The target is a bacterial protein with a TetR-type helix-turn-helix domain, a fold best known for binding DNA. Its site combines helical and loop residues, and its partner here is a 63-residue minibinder.

Target sequence: MSTSTKSGYHHGDLRASLLTTAMRMLEAGEQFSLRAVAREAGVSATAPYRHFADRDALESALAAQGLRDLKEDLAQGRELPASVEDLAELAVAYVDFALRRPALFRLMFGNACDTGSNERVQAAADIHELLRLAMTHVFSEPSDALASAGWALAHGLAYLFLDGKLQVESDDEIAEQVRAAFTAILAARAR

Starting binder sequence: MSEAVRKARRELRDAAALPNPTARKGAFRSLAEWIEEGDLTPEEKRELFAFMREQKEEARRRQ

The predicted pose of the binder on its target:
Amino acid sequence: MSTSTKSGYHHGDLRASLLTTAMRMLEAGEQFSLRAVAREAGVSATAPYRHFADRDALESALAAQGLRDLKEDLAQGRELPASVEDLAELAVAYVDFALRRPALFRLMFGNACDTGSNERVQAAADIHELLRLAMTHVFSEPSDALASAGWALAHGLAYLFLDGKLQVESDDEIAEQVRAAFTAILAARAR
Amino acid sequence: MSEAVRKARRELRDAAALPNPTARKGAFRSLAEWIEEGDLTPEEKRELFAFMREQKEEARRRQ
Repeated sequence: MSTSTKSGYHHGDLRASLLTTAMRMLEAGEQFSLRAVAREAGVSATAPYRHFADRDALESALAAQGLRDLKEDLAQGRELPASVEDLAELAVAYVDFALRRPALFRLMFGNACDTGSNERVQAAADIHELLRLAMTHVFSEPSDALASAGWALAHGLAYLFLDGKLQVESDDEIAEQVRAAFTAILAARAR
Repeated sequence: MSEAVRKARRELRDAAALPNPTARKGAFRSLAEWIEEGDLTPEEKRELFAFMREQKEEARRRQ
């Protein structure tokens, strides 16, 4: 049995606390270093280095958490998609995640993804499997190509909006453009 | 010795005890920046950097 000094708040998982703090700082656009995260989390300056060898390790852990959060948003109590329209709503949720959490989204898919931890690789694989199951349910044909194509279209649309290459006046208009793109591309196949 | 210096010395010992060399190097670099930026007297900074050198040598001997 371990005890902290006077406070129940100190019984939590240090790694989880550091990740929560780092996530908040990332999304707030604050300076981002292991020392800054430690200071903000109220722990010793050395403590984060017991869990993360360097900033890249912390960023990989954040990216993995972002991928899990994205999967949760995509799965969010939904039945498996049964139509092209249902697949389009999944794409709307994907793009919505990117636009609500842009700093995290860019970190999740940044240049360091191939050097990520097993945790990050597995989280990405889980999303791909979700998309594969969704496509199989709608089209009754298992296809990694359809899953990859759907992901690429949603991902491409997300970045076109994030980078201002597609500009709209409202979130409703964004969702309509995403639905239109998916319906246009996938409707012919459903036949 | 001041509370700030006492805390910094504790942090330096903790950094030296880290088993991962990359983490140890990062921790020492981070602490050096804190000492330079901190509200410490020049004498306190000199003392802490001298202690840091001792801790780095101690860690190197354990490698």

On the target, R35, T46, Y49 and R50 lie in helices, and S44, A45, A53 and D54 in loops. Every replacement is made in the binder, and each variant is compared with the parent, the best design up to that point. The structures and effects on binding are computed, so they are presumably sensible estimates, but none is a measurement.

The first variant is E11Y, in helix 1. The parent's glutamate rests against target S44 and A45 and hydrogen-bonds to the A45 backbone and to T46. The prediction is for greatly reduced binding. No reliable bound structure emerges, perhaps because an aromatic ring cannot stand in for a carboxylate next to backbone NH groups.

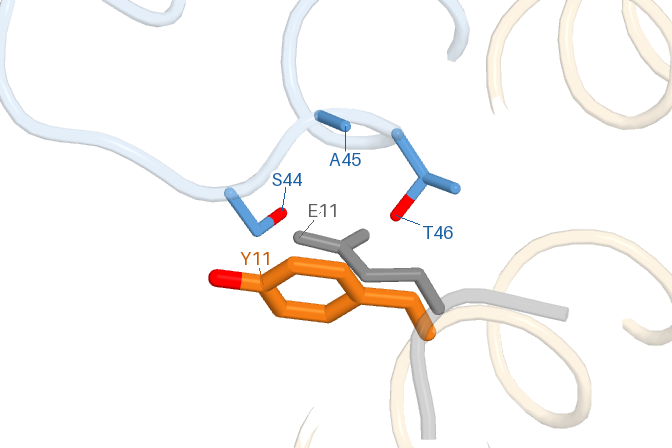
E11Y beside target S44, A45 and T46, with the old side chain gray, the new one orange and target residues blue. Only one of the repeated predictions is pictured each time, with dashes for its possible hydrogen bonds; the discussion ignores those that don't recur across predictions.

The binder is next changed by E11H, at the same hydrogen-bonding glutamate. What follows is a severe predicted impairment, with no dependable placement on the target. Histidine can accept a hydrogen bond, but its ring probably offers the wrong shape and charge.

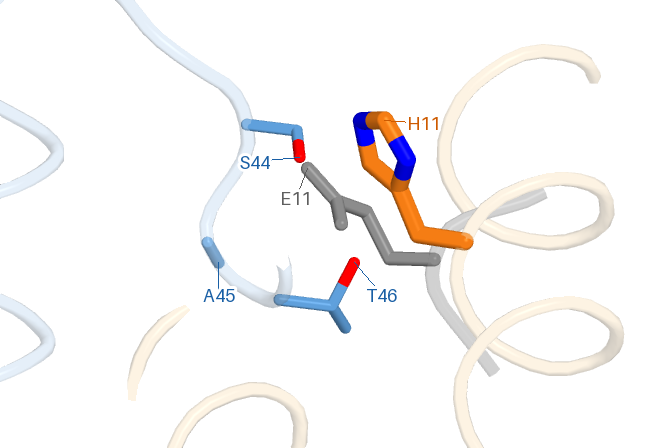
E11H with target S44, A45 and T46.

A23L replaces a helix 2 alanine that lies against target Y49 and A53. Carrying it, the binder is expected to interact far more weakly than the parent. The complex is uncertain, though a space suited to a methyl group may simply be too tight for leucine.

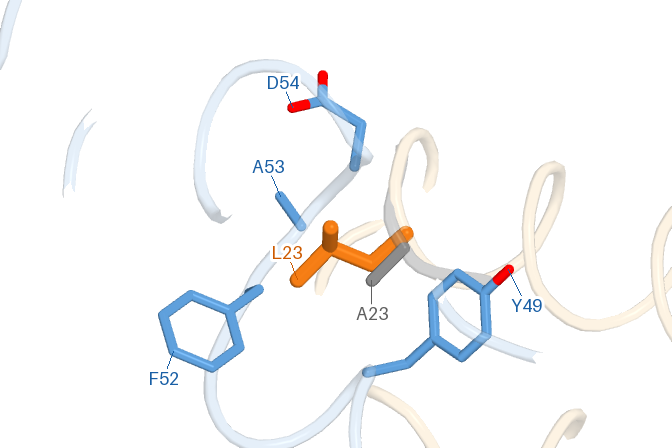
A23L with target Y49, F52, A53 and D54.

One turn along, A27G removes a methyl group that touches target Y49. Against the parent, it likely loses on binding by a wide margin. No convincing arrangement is found. Glycine gives up a nonpolar contact and tends to loosen helices, and either effect could matter.

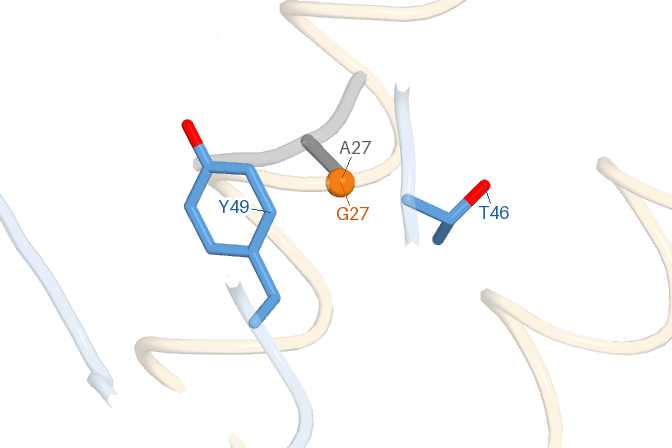
A27G with target T46 and Y49.

A27W puts tryptophan in place of that same alanine beside target Y49. The predicted outcome is a large loss of affinity, again without a settled complex. Taken with glycine, this suggests a space that needs filling but holds little.

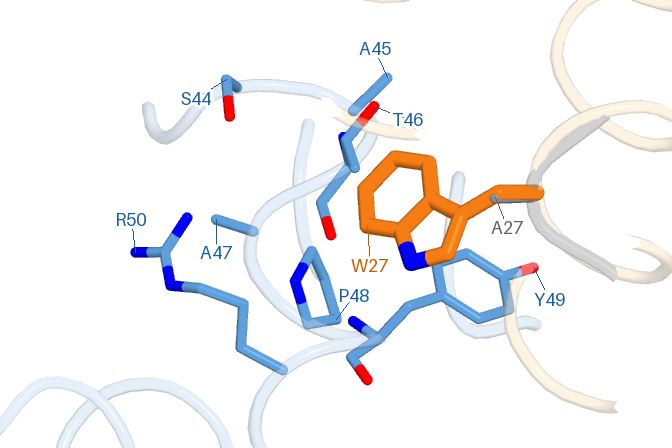
A27W with the target stretch from S44 to R50.

S30D alters a helix 2 serine that only grazes target R35 and Y49. Swapped into the parent, it greatly boosts predicted binding. The aspartate packs against both residues and hydrogen-bonds to Y49. A carboxylate plausibly suits a spot between a tyrosine hydroxyl and a positively charged arginine. This variant becomes the parent.

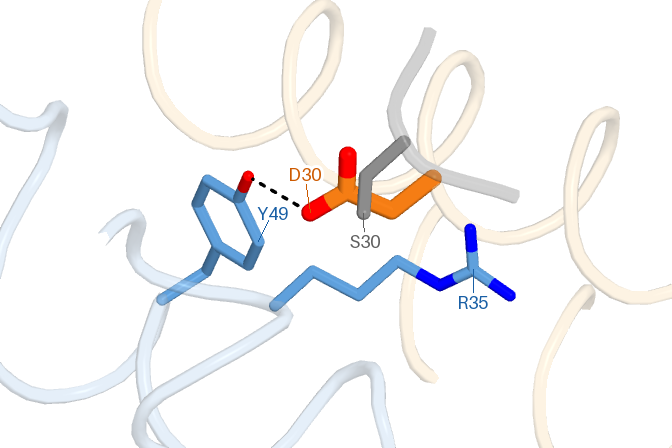
S30D with target R35 and Y49.

The next variant combines D14N, A23S and R29M. In the parent, D14 of helix 1 brushes target T46 and R50, A23 sits against Y49 and A53, and R29 of helix 2 skims Y49. Binding is predicted to fall steeply. The binder finds no clear position, and the cause cannot be divided among the lost acid, the more polar position 23 and the lost arginine.

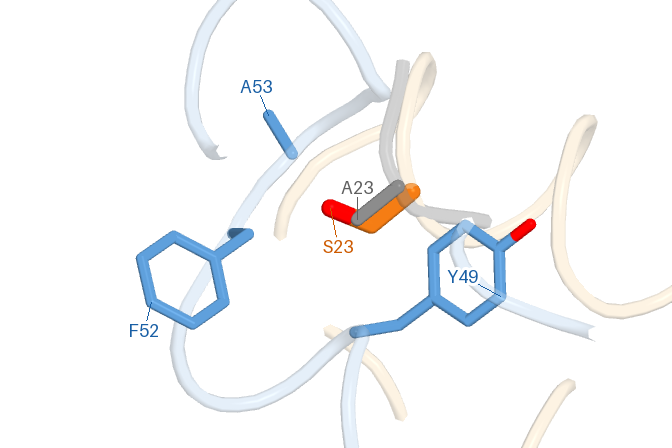
A23S with target Y49, F52 and A53.

The binder is then changed by E11D, W34I and L40F. By now E11 hydrogen-bonds only to target T46, through both backbone and side chain. W34 in helix 2 has slight contact with target R35, and the loop residue L40 has no lasting contact. The computed effect is enhanced binding. D11 keeps the backbone hydrogen bond to T46, I34 packs against R35, and F40 still has no steady partner. Isoleucine may fit the arginine's aliphatic stem better than tryptophan does, but no replacement is tested alone. All three pass into the new parent.

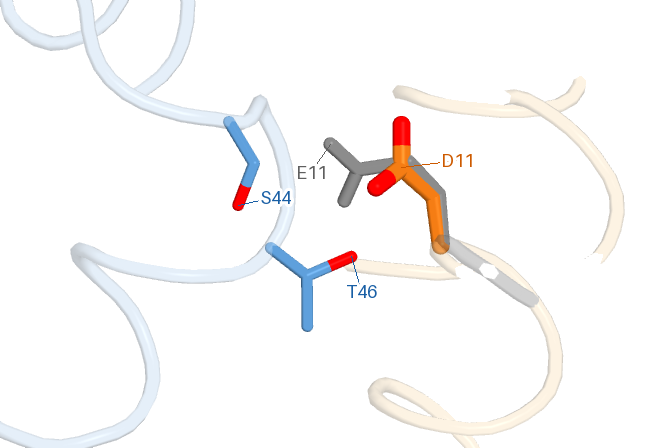
E11D with target S44 and T46.

D14N, I34F and E37L come together. In this parent, D14 touches target T46 and forms a salt bridge with R50, while in helix 2, I34 packs against target R35 and E37 pairs with its charge. With these replacements, the modelled interaction is much weaker than the parent's. No trustworthy complex results. Neutralizing two acids that face arginines is a plausible cause, although the bulkier ring at 34 may contribute.

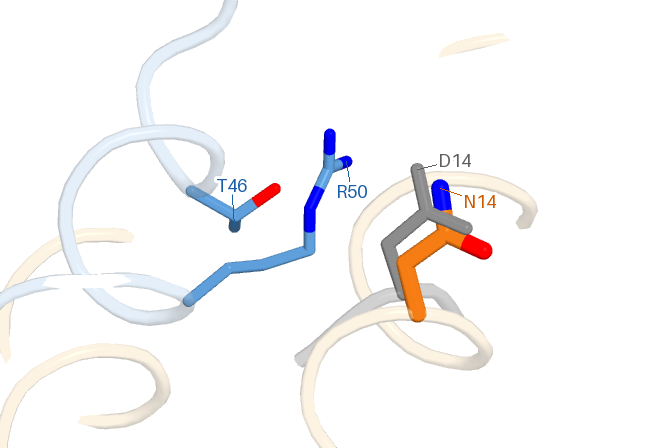
D14N with target T46 and R50.

Another variant joins L18F, A23L and E33F. L18, in the loop between the first two helices, lies across target T46, Y49 and R50. A23 meets Y49 and A53, and E33 of helix 2 forms a salt bridge with target R35. Against the parent, the combination likely loses heavily, and its placement is unresolved. A23L was already harmful alone, so little can be inferred about either phenylalanine.

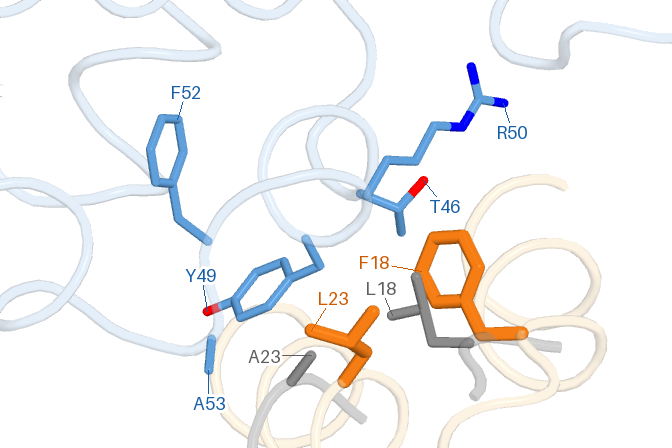
L18F and A23L with target T46, Y49, R50, F52 and A53.

D14E, A15Q and G26N alter the acid that meets target T46 and R50, a neighboring alanine that grazes T46, and a helix 2 glycine whose backbone hydrogen-bonds to Y49. The predicted result is a steep drop in affinity. Q15 packs against and hydrogen-bonds to T46, N26 touches Y49 and bonds to the A53 backbone, and binder L31 reaches T46. However, E14 has no stable contact, binder D11 and L18 lose their contacts with T46, and T22 leaves target D54. The new contacts seem to come from a shifted fit that costs more than it gains.

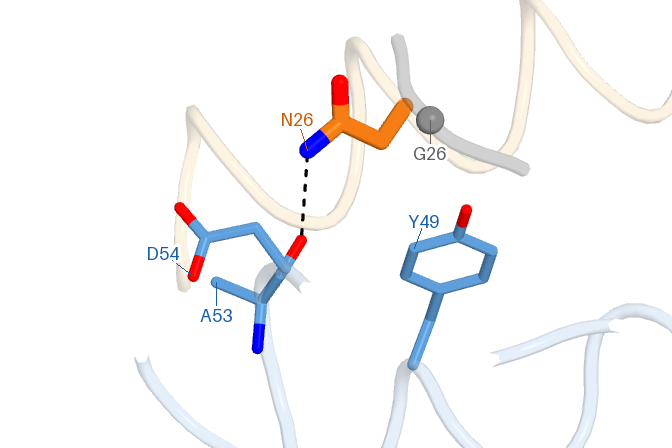
G26N with target Y49, A53 and D54.

N20D, D30L and L31V involve a loop asparagine that skims target A53, the aspartate held between R35 and Y49, and a helix 2 leucine that brushes A45 and T46. Introduced together, they sharply impair predicted binding. D20 and V31 remain marginal. L30 packs against R35 and A45 but cannot hydrogen-bond to Y49, and binder D11, D14 and L18 all lose contacts with T46. Given the result with S30D, removing that carboxylate is a likely contributor.

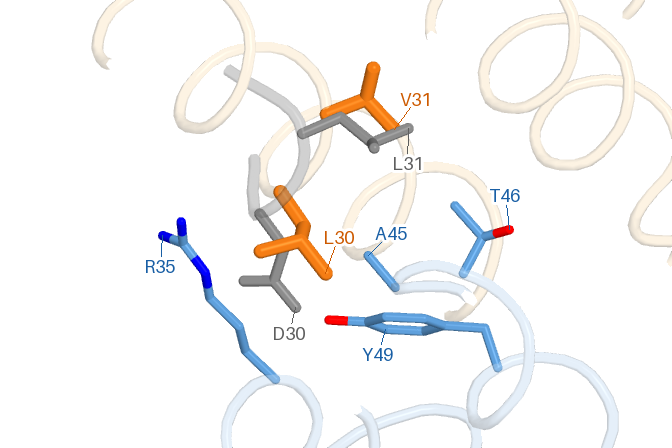
D30L and L31V with target R35, A45, T46 and Y49.

L18G, A23N and D30S replace three binder residues that touch target Y49, with L18 also meeting T46 and R50, A23 meeting A53, and D30 meeting R35. The prediction is for far poorer binding. G18 makes no lasting contact, and S30 retains only packing against Y49. N23 keeps both neighbors and bonds to the Y49 backbone, while binder P19 and L31 pick up R50 and T46, respectively. Meanwhile, D11 and D14 lose contacts with T46, and T22 with A53. These gains apparently cannot offset the losses, which include the favorable aspartate.

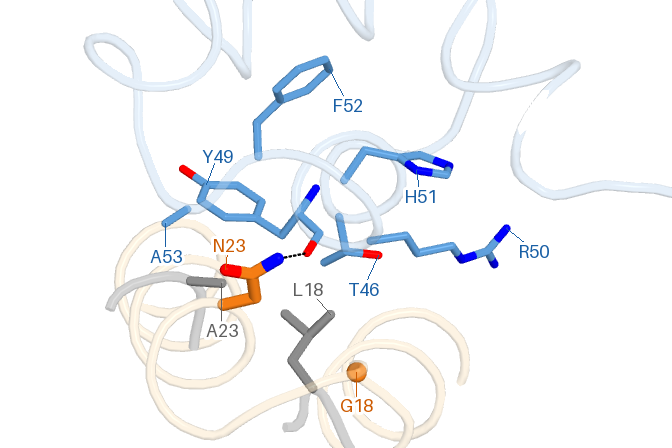
A23N and L18G with target T46, Y49, R50, H51, F52 and A53.

The current parent is changed by A23L alone, where alanine still lies against target Y49 and A53. A large predicted impairment follows, with no credible bound structure. The replacements adopted elsewhere do not appear to have made room for leucine.

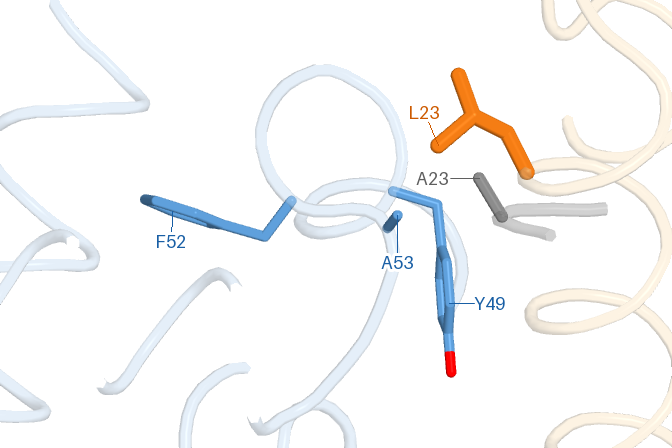
A23L with target Y49, F52 and A53.

A23V places a shorter, branched side chain at the same contact with target Y49 and A53. Carrying it, the binder is computed to hold the target much more weakly than the parent does. Valine keeps both contacts, but binder T22 loses target A53 and D54. Even two extra methyl groups may lever this end of the helix away.

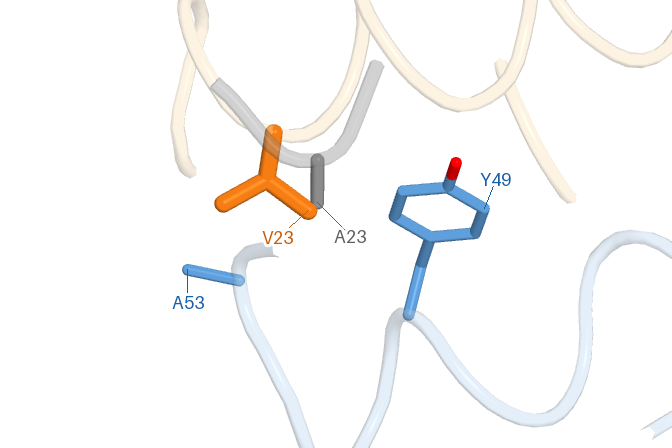
A23V with target Y49 and A53.

N20F replaces the loop asparagine that lightly touches target A53. Against the parent, it likely loses on binding. F20 finds no steady partner, and binder D11 and L18 lose their contacts with T46. The ring may disturb the loop, though the contacts leave the mechanism unclear.

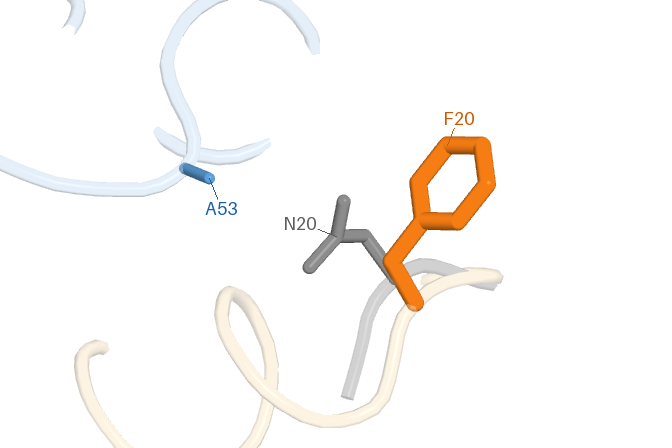
N20F with target A53.

E33Y replaces the helix 2 glutamate that pairs with target R35. The predicted outcome is a loss of affinity. Y33 makes only a glancing contact with the arginine, probably a poor substitute for a salt bridge.

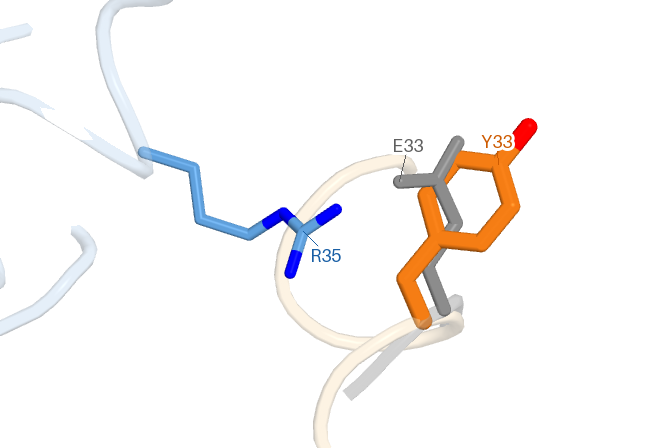
E33Y with target R35.

The best design carries E11D, S30D, W34I and L40F. It is predicted to bind far better than the starting binder, with a confidently modelled interface.

Final binder sequence: MSEAVRKARRDLRDAAALPNPTARKGAFRDLAEIIEEGDFTPEEKRELFAFMREQKEEARRRQ

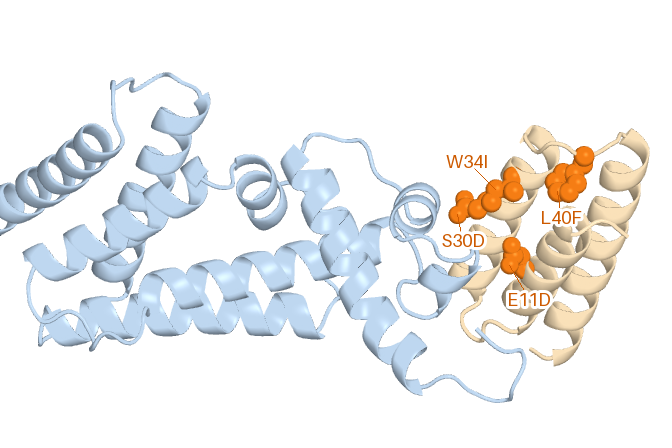
The final complex, with the target pale blue, the binder pale orange and the side chains that differ from the start as orange spheres.

The predictions favor a binder that fits closely around target Y49 and offers acids to the flanking arginines. Binder A23 and A27 supply small nonpolar contacts with the tyrosine, G26 a backbone hydrogen bond, and L18 a larger nonpolar surface spanning T46, Y49 and R50. Binder T22 covers target A53 and D54. Aspartate at 30, the clearest single gain, links target Y49 to R35, which is also served by glutamates at 33 and 37 and isoleucine at 34. Binder D14 pairs with target R50, and an acid at 11 sits beside T46, bonding through the backbone in the final design. The roles of positions 14, 18, 22, 26, 34 and 37 rest on modelled contacts or combined replacements and are less certain. The predictions disfavor rings at 11, 20 and 33, anything larger than alanine at 23, glycine or tryptophan at 27, and new contacts bought at the expense of the existing fit around T46 and Y49.